Researcher: The target is quinol monooxygenase YgiN: MQSTNNISLTAEIKILPGFEKEVLASAEMVWIATRKEIGCEAFLFNMKKEEPHVIVFFEVFKSQADFDAHVGFDHTVTFINFLKGKVVGDGPSLTFLNQYKD

The starting antibody Fv is: VH: EVQLQQFGAELVKPGASVKISCKASGYTSTIYTVDWVKQSHGKSLEWIGDIKGYDDYTVYNQKFKGKATLTVDKSSSTAYMELRSLTSEDTAIYYCARQDPDNGKHWGQGTSVTVSS VL: DIVMTQSPSSLSVSAGEKVTMSCKSSQSSSEGTVKLILYAWYQQKPGQPPKLLISGVSYRRSGVPDRFTGSGSGTDFTLTISSVQAEDLAVYYCQNSTLYTVTFGAGTKLELK

Where does it sit?

Modeller: Mainly on the helical stretch from Asp68 to Leu83, the following loop, and the strand carrying Leu94 and Phe96. Binder residues are marked HC (heavy chain) or LC (light chain) and numbered sequentially along each; unmarked residues are the target's. All structures and outcomes here are computed, not measured.

Researcher: The start is our first reference. LC Leu38 touches Val77 and Ile80, and LC Tyr59 touches Gly72 and Phe73. What does LC L38F/Y59H do?

Modeller: It scores far below the reference. Both positions keep their partners and LC Phe38 adds Val71, but LC Leu36 loses its backbone hydrogen bond to Pro92. The pair may disturb that loop's fit.

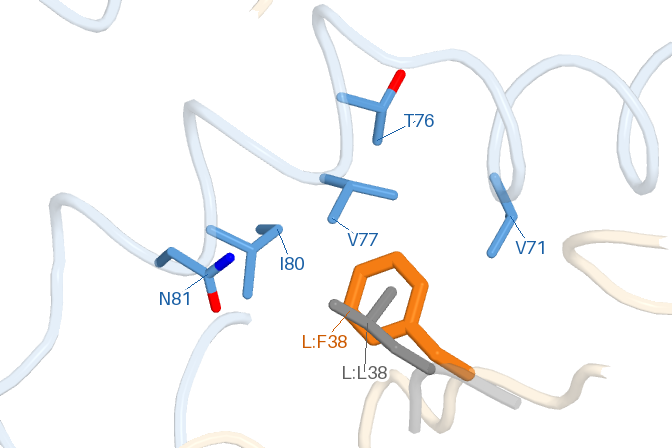
LC L38F beside Val71, Val77 and Ile80, with the old side chain gray, the new orange and target residues blue. In every panel, a dashed line is a polar contact in that particular model; the text counts only contacts that most of the models share.

Researcher: And LC G32Q/T33H? Both original residues graze the strand around Leu94.

Modeller: That scores level with the reference. The pose differs and neither newcomer makes steady contact, suggesting these positions contribute little.

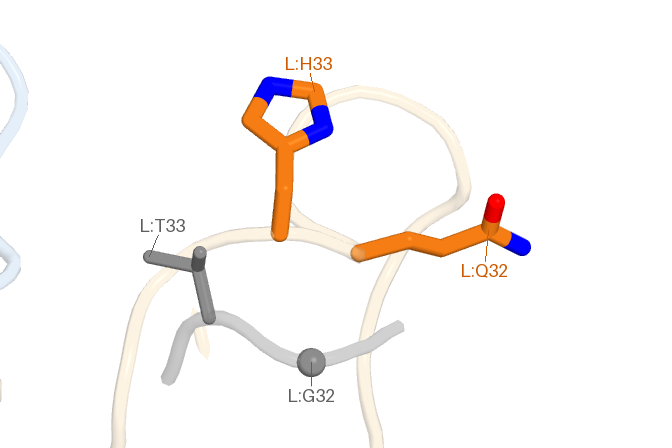
LC G32Q/T33H, with the old binder overlaid on the new pose.

Researcher: HC D50L/Y54W/P101G replaces, respectively, a salt bridge to Lys84, a ring against Glu22 and Phe82, and a contact with Thr78. What happens?

Modeller: It is predicted to impair binding. All three new residues only brush the target, and HC Asp55 loses its Lys86 salt bridge. Lost packing and charge pairing probably both contribute.

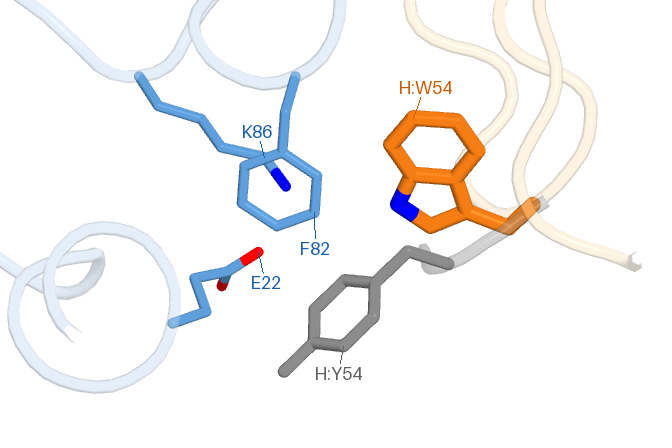
HC Y54W with Glu22, Phe82 and Lys86.

Researcher: What about HC I31R/P101L? The isoleucine has no steady partner, while the proline rests on Thr78.

Modeller: This scores above the reference and replaces it. HC Arg31 reaches Met29 and Phe82, while HC Leu101 covers His75 and Thr78 and hydrogen-bonds to Thr78 through its backbone. Longer side chains plausibly fill unused surface, though either could be responsible.

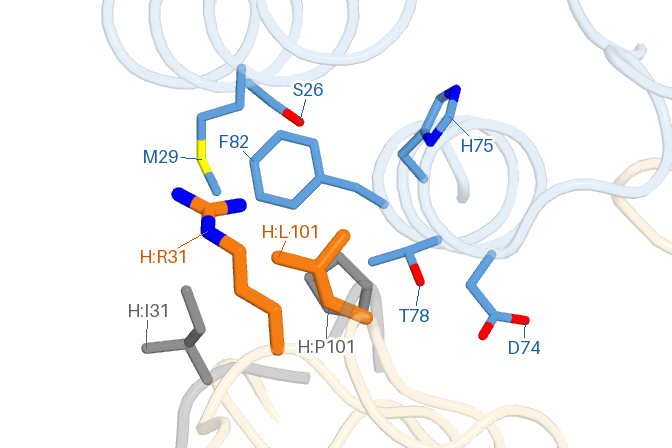
HC I31R/P101L near Met29, His75, Thr78 and Phe82.

Researcher: Next is HC D50N with LC V34E/K35Y. HC Asp50 pairs with Lys84, LC Val34 meets Leu94 and Phe96, and LC Lys35 pairs with Asp90.

Modeller: Predicted binding is greatly impaired. The pose shifts, both salt bridges disappear, and LC Glu34 ends up near the similarly charged Asp74. Losing two charge pairs may unmoor the binder.

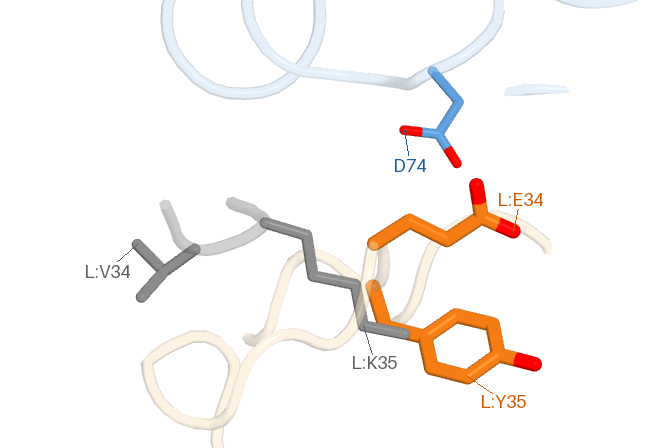
LC V34E/K35Y with Asp74, the old binder overlaid on the new pose.

Researcher: LC Arg61 forms a salt bridge with Asp74 and a hydrogen bond to the Gly72 backbone. How does LC R61E fare?

Modeller: It scores far below the reference. Both interactions vanish, leaving the glutamate facing Asp74. Attraction has probably become repulsion.

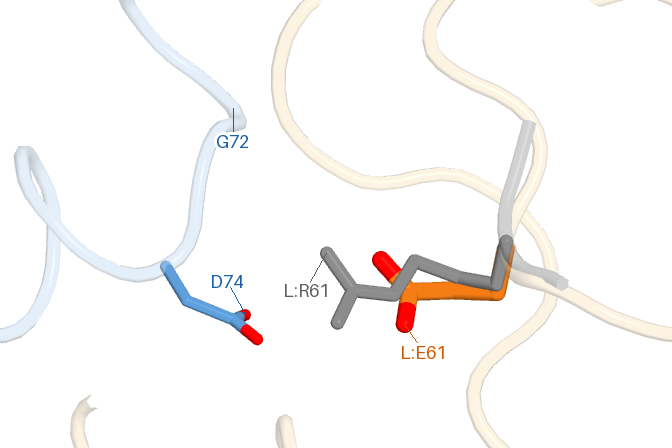
LC R61E beside Gly72 and Asp74.

Researcher: And LC L99N? The leucine lies against Ile80, Leu83, Lys84, Asp90 and Gly91.

Modeller: It is predicted to improve binding and becomes the reference. LC Asn99 hydrogen-bonds to the backbone at Gly85, Val87, Gly89 and Asp90. An amide seems to suit this loop's available peptide groups, even though HC Asp50 loses its salt bridge.

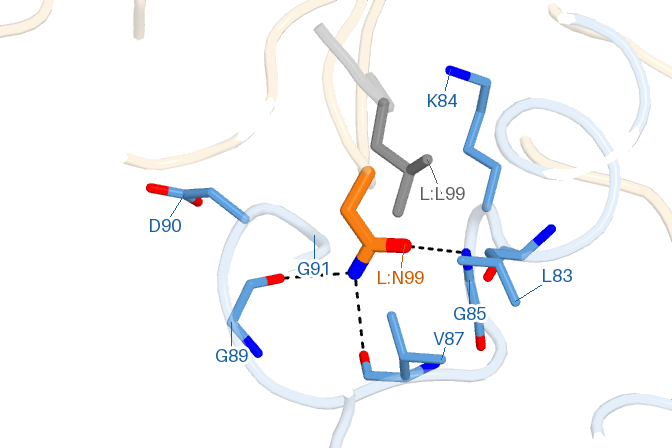
LC L99N among Gly85, Val87, Gly89 and Asp90.

Researcher: HC Leu101 covers His75 and Thr78; LC Leu38 covers Val77 and Ile80. What of HC L101I with LC L38A?

Modeller: The pair scores far below the reference. HC Ile101 trades His75 for Met29, and LC Ala38 scarcely reaches Val71. Thinner packing along the helix is a plausible cause.

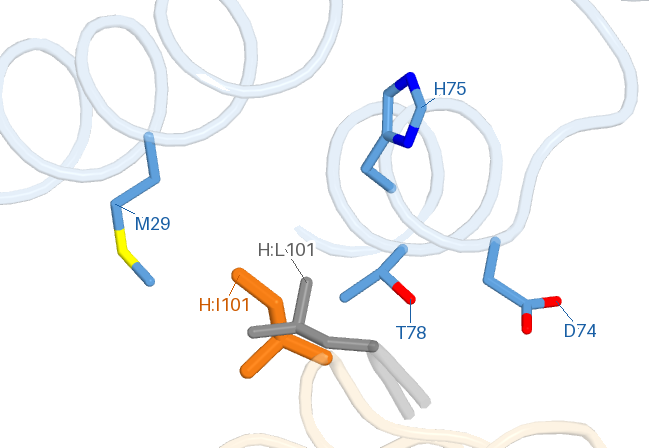
HC L101I with Met29, His75 and Thr78.

Researcher: This round combines HC K52I with LC Y59H/N99F. The lysine bonds to the Asn81 and Lys84 backbones and touches Phe82, the tyrosine meets Ala69, Gly72 and Phe73, and the asparagine holds its loop network.

Modeller: It scores above the reference, and all three carry forward. HC Ile52 keeps Phe82, LC His59 keeps Ala69 and Phe73, and LC Phe99 nestles among Ile80, Leu83, Lys84, Val87, Asp90 and Gly91. HC Asp50 regains its salt bridge. Broad nonpolar packing may repay the lost hydrogen bonds, but no replacement is isolated.

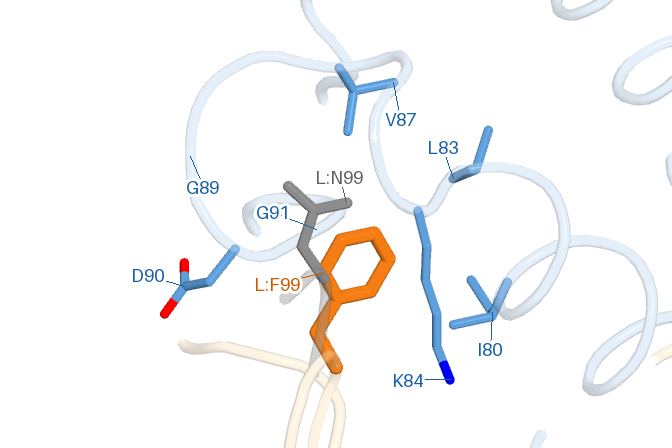
LC N99F among Ile80, Leu83, Val87 and Asp90.

Researcher: What about HC Y54H/G104Y? The tyrosine leans on Phe82, and the glycine's backbone bonds to Asp74.

Modeller: They are predicted to impair binding severely. Neither new residue holds a contact. Lost Phe82 packing or bulk at the glycine position could explain it.

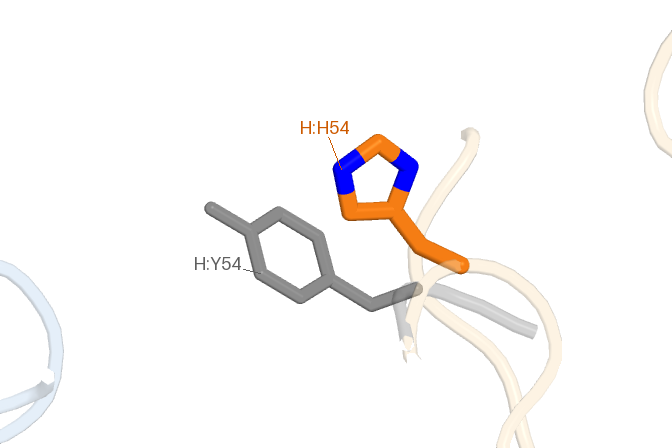
HC Y54H, with the old binder overlaid on the new pose.

Researcher: LC Leu38 now touches Val71, and LC His59 touches Ala69 and Phe73. And LC L38N/H59P?

Modeller: That scores far below the reference. The pose is too uncertain for reading contacts; proline might distort its loop, but that is conjecture.

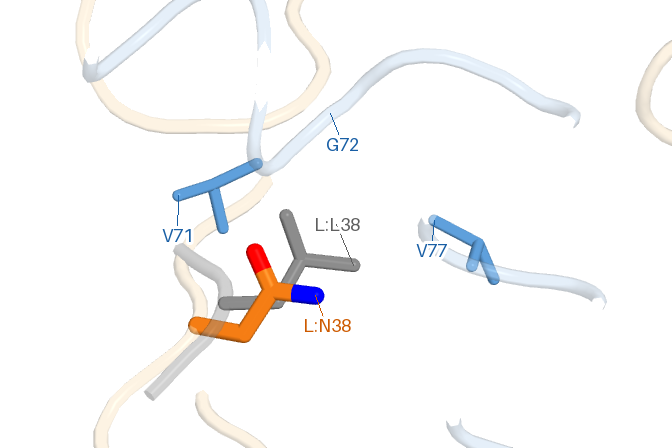
LC L38N overlaid on the earlier pose, with Val71, Gly72 and Val77.

Researcher: Next is HC D50M/D100G with LC V34I. HC Asp50 pairs with Lys84, the HC Asp100 backbone bonds to Thr78, and LC Val34 meets Leu94 and Phe96.

Modeller: Predicted binding is impaired. LC Ile34 retains the Leu94 backbone bond and Phe96 packing, while both HC positions disengage, making them the likelier cause.

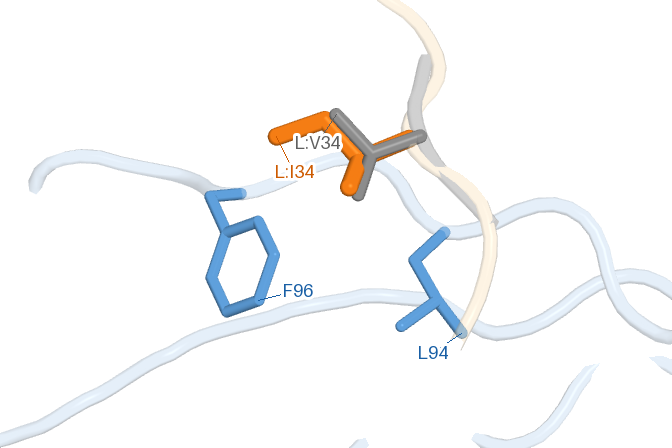
LC V34I beside Leu94 and Phe96.

Researcher: HC Asp55 pairs with Lys86, and LC Leu38 sits on Val71. How about HC D55S with LC L38D?

Modeller: Predicted binding is essentially unchanged. HC Ser55 only grazes Lys86, and LC Asp38 still meets Val71. That salt bridge appears dispensable.

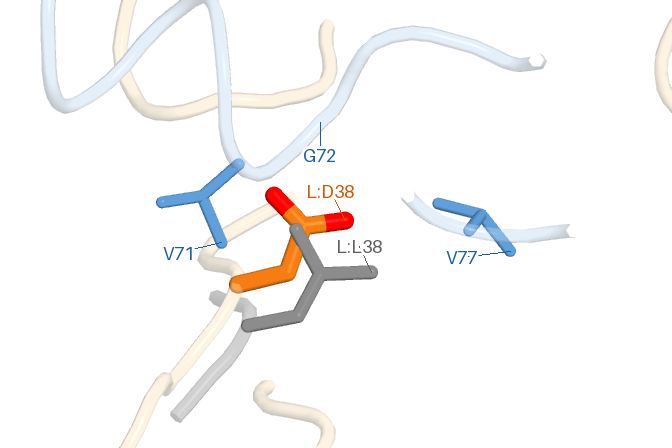
LC L38D with Val71, Gly72 and Val77.

Researcher: And HC Y54M with LC L38F, whose current residues touch Phe82 and Val71 respectively?

Modeller: It roughly ties with the reference. HC Met54 keeps Phe82, and LC Phe38 adds Val77. Methionine can apparently supply the nonpolar contact that the ring provided.

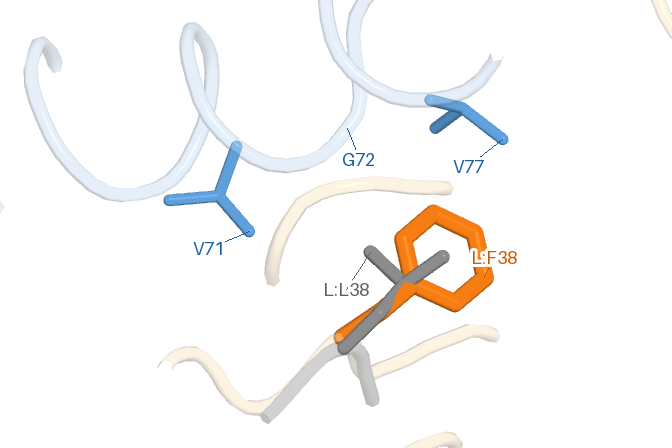
LC L38F with Val71, Gly72 and Val77.

Researcher: What of LC K35R/V57L/H59F? The lysine engages Asp90, Gly91 and Ser93, the valine Asp68, and the histidine Ala69 and Phe73.

Modeller: It scores about level. LC Arg35 only skims Asp90, LC Leu57 keeps Asp68, and LC Phe59 keeps Phe73. The contacts don't explain why the losses cost so little.

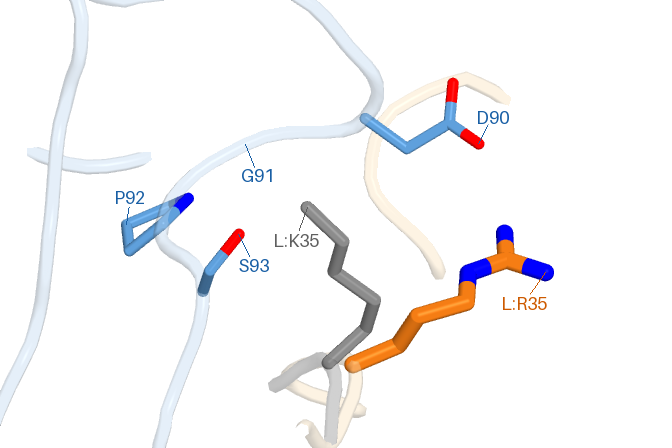
LC K35R near Asp90, Gly91 and Ser93.

Researcher: HC Ile52 touches Phe82; LC Val34 bonds to the Leu94 backbone and rests against Leu94 and Phe96. What does HC I52L with LC V34G do?

Modeller: It is predicted to improve binding, giving a new reference. HC Leu52 stays on Phe82, and LC Gly34 keeps just the backbone bond. Leucine may fit better or glycine may relax the loop; the contacts don't settle it.

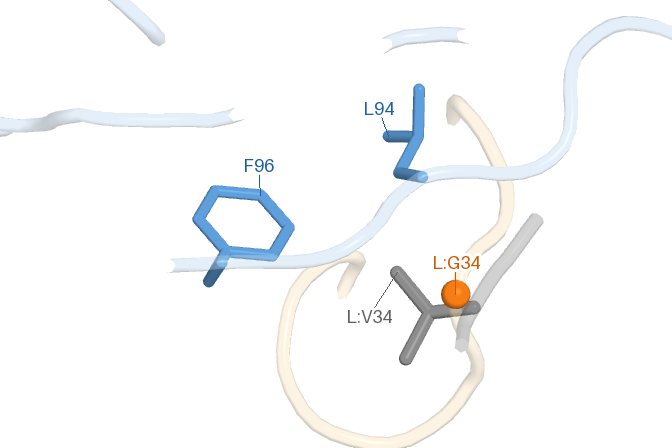
LC V34G beside Leu94 and Phe96.

Researcher: And HC Y54T/G104F? The tyrosine lies on Phe82, and the glycine now only brushes Asp74.

Modeller: It scores far below the reference. Neither replacement makes steady contact, HC Arg31 loses Met29, and HC Thr33 loses Asn81. The disturbance seems to spread across the HC loops.

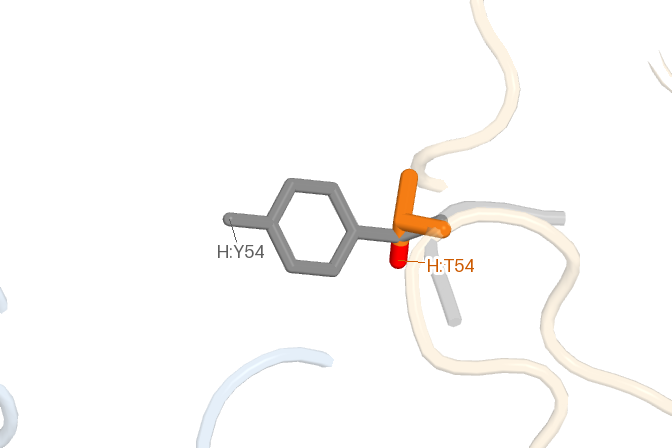
HC Y54T, with the old binder overlaid on the new pose.

Researcher: HC Leu101 touches His75 and bonds to Thr78, while LC Gly34 bonds to Leu94. What about HC L101P with LC G34D?

Modeller: It scores on a par with the reference. HC Pro101 rests on Thr78, and LC Asp34 keeps the backbone bond while adding Phe96. Gains and losses may cancel.

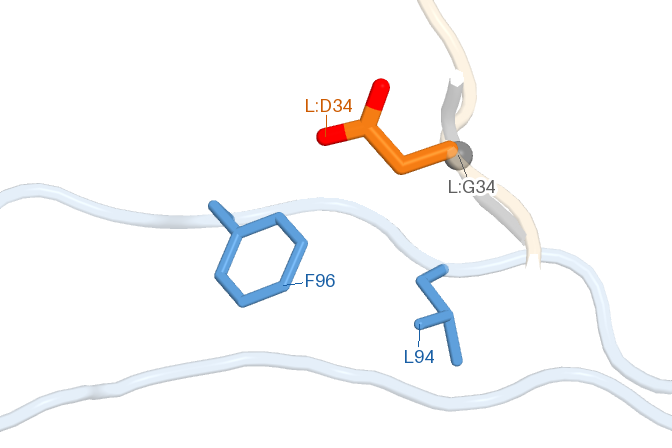
LC G34D beside Leu94 and Phe96.

Researcher: Which design is best overall?

Modeller: The one carrying HC I31R/K52L/P101L and LC V34G/Y59H/L99F. It scores far above the start, with a confidently predicted interface: VH: EVQLQQFGAELVKPGASVKISCKASGYTSTRYTVDWVKQSHGKSLEWIGDILGYDDYTVYNQKFKGKATLTVDKSSSTAYMELRSLTSEDTAIYYCARQDLDNGKHWGQGTSVTVSS VL: DIVMTQSPSSLSVSAGEKVTMSCKSSQSSSEGTGKLILYAWYQQKPGQPPKLLISGVSHRRSGVPDRFTGSGSGTDFTLTISSVQAEDLAVYYCQNSTFYTVTFGAGTKLELK

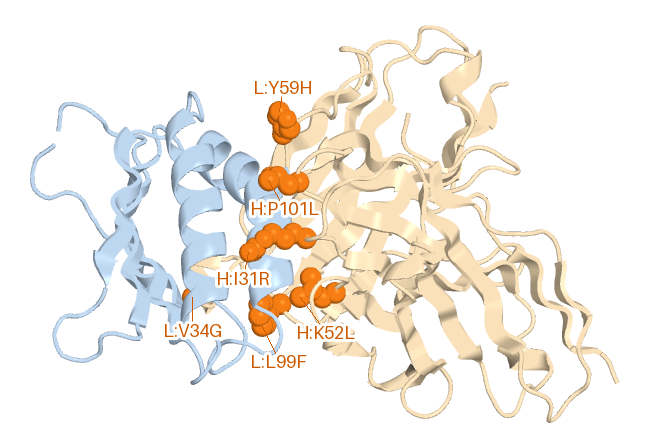
The final complex, target pale blue and binder pale orange, with side chains that differ from the start as orange spheres.

Researcher: What does this target want from a binder?

Modeller: The predictions favor complementary charges around a nonpolar centre. The clearest case is LC Arg61 opposite Asp74. HC Asp50 near Lys84 also looks worth keeping, since every combination replacing it scores lower.

For packing, they favor LC Leu36 against Val71, Ile80 and Leu94, an aliphatic residue at HC 52 and tyrosine or methionine at HC 54 against Phe82, and HC Arg31 and HC Leu101 together reaching Met29 and His75. LC 99 can take an amide that bonds to the target loop's backbone or a ring that packs against it. At LC 34, the backbone bond to Leu94 seems to matter more than the side chain.

They argue against an acid at LC 61. Less certainly, because the replacements come paired, they disfavor bulky rings at HC 104, histidine or threonine at HC 54, alanine or asparagine at LC 38, and proline at LC 59.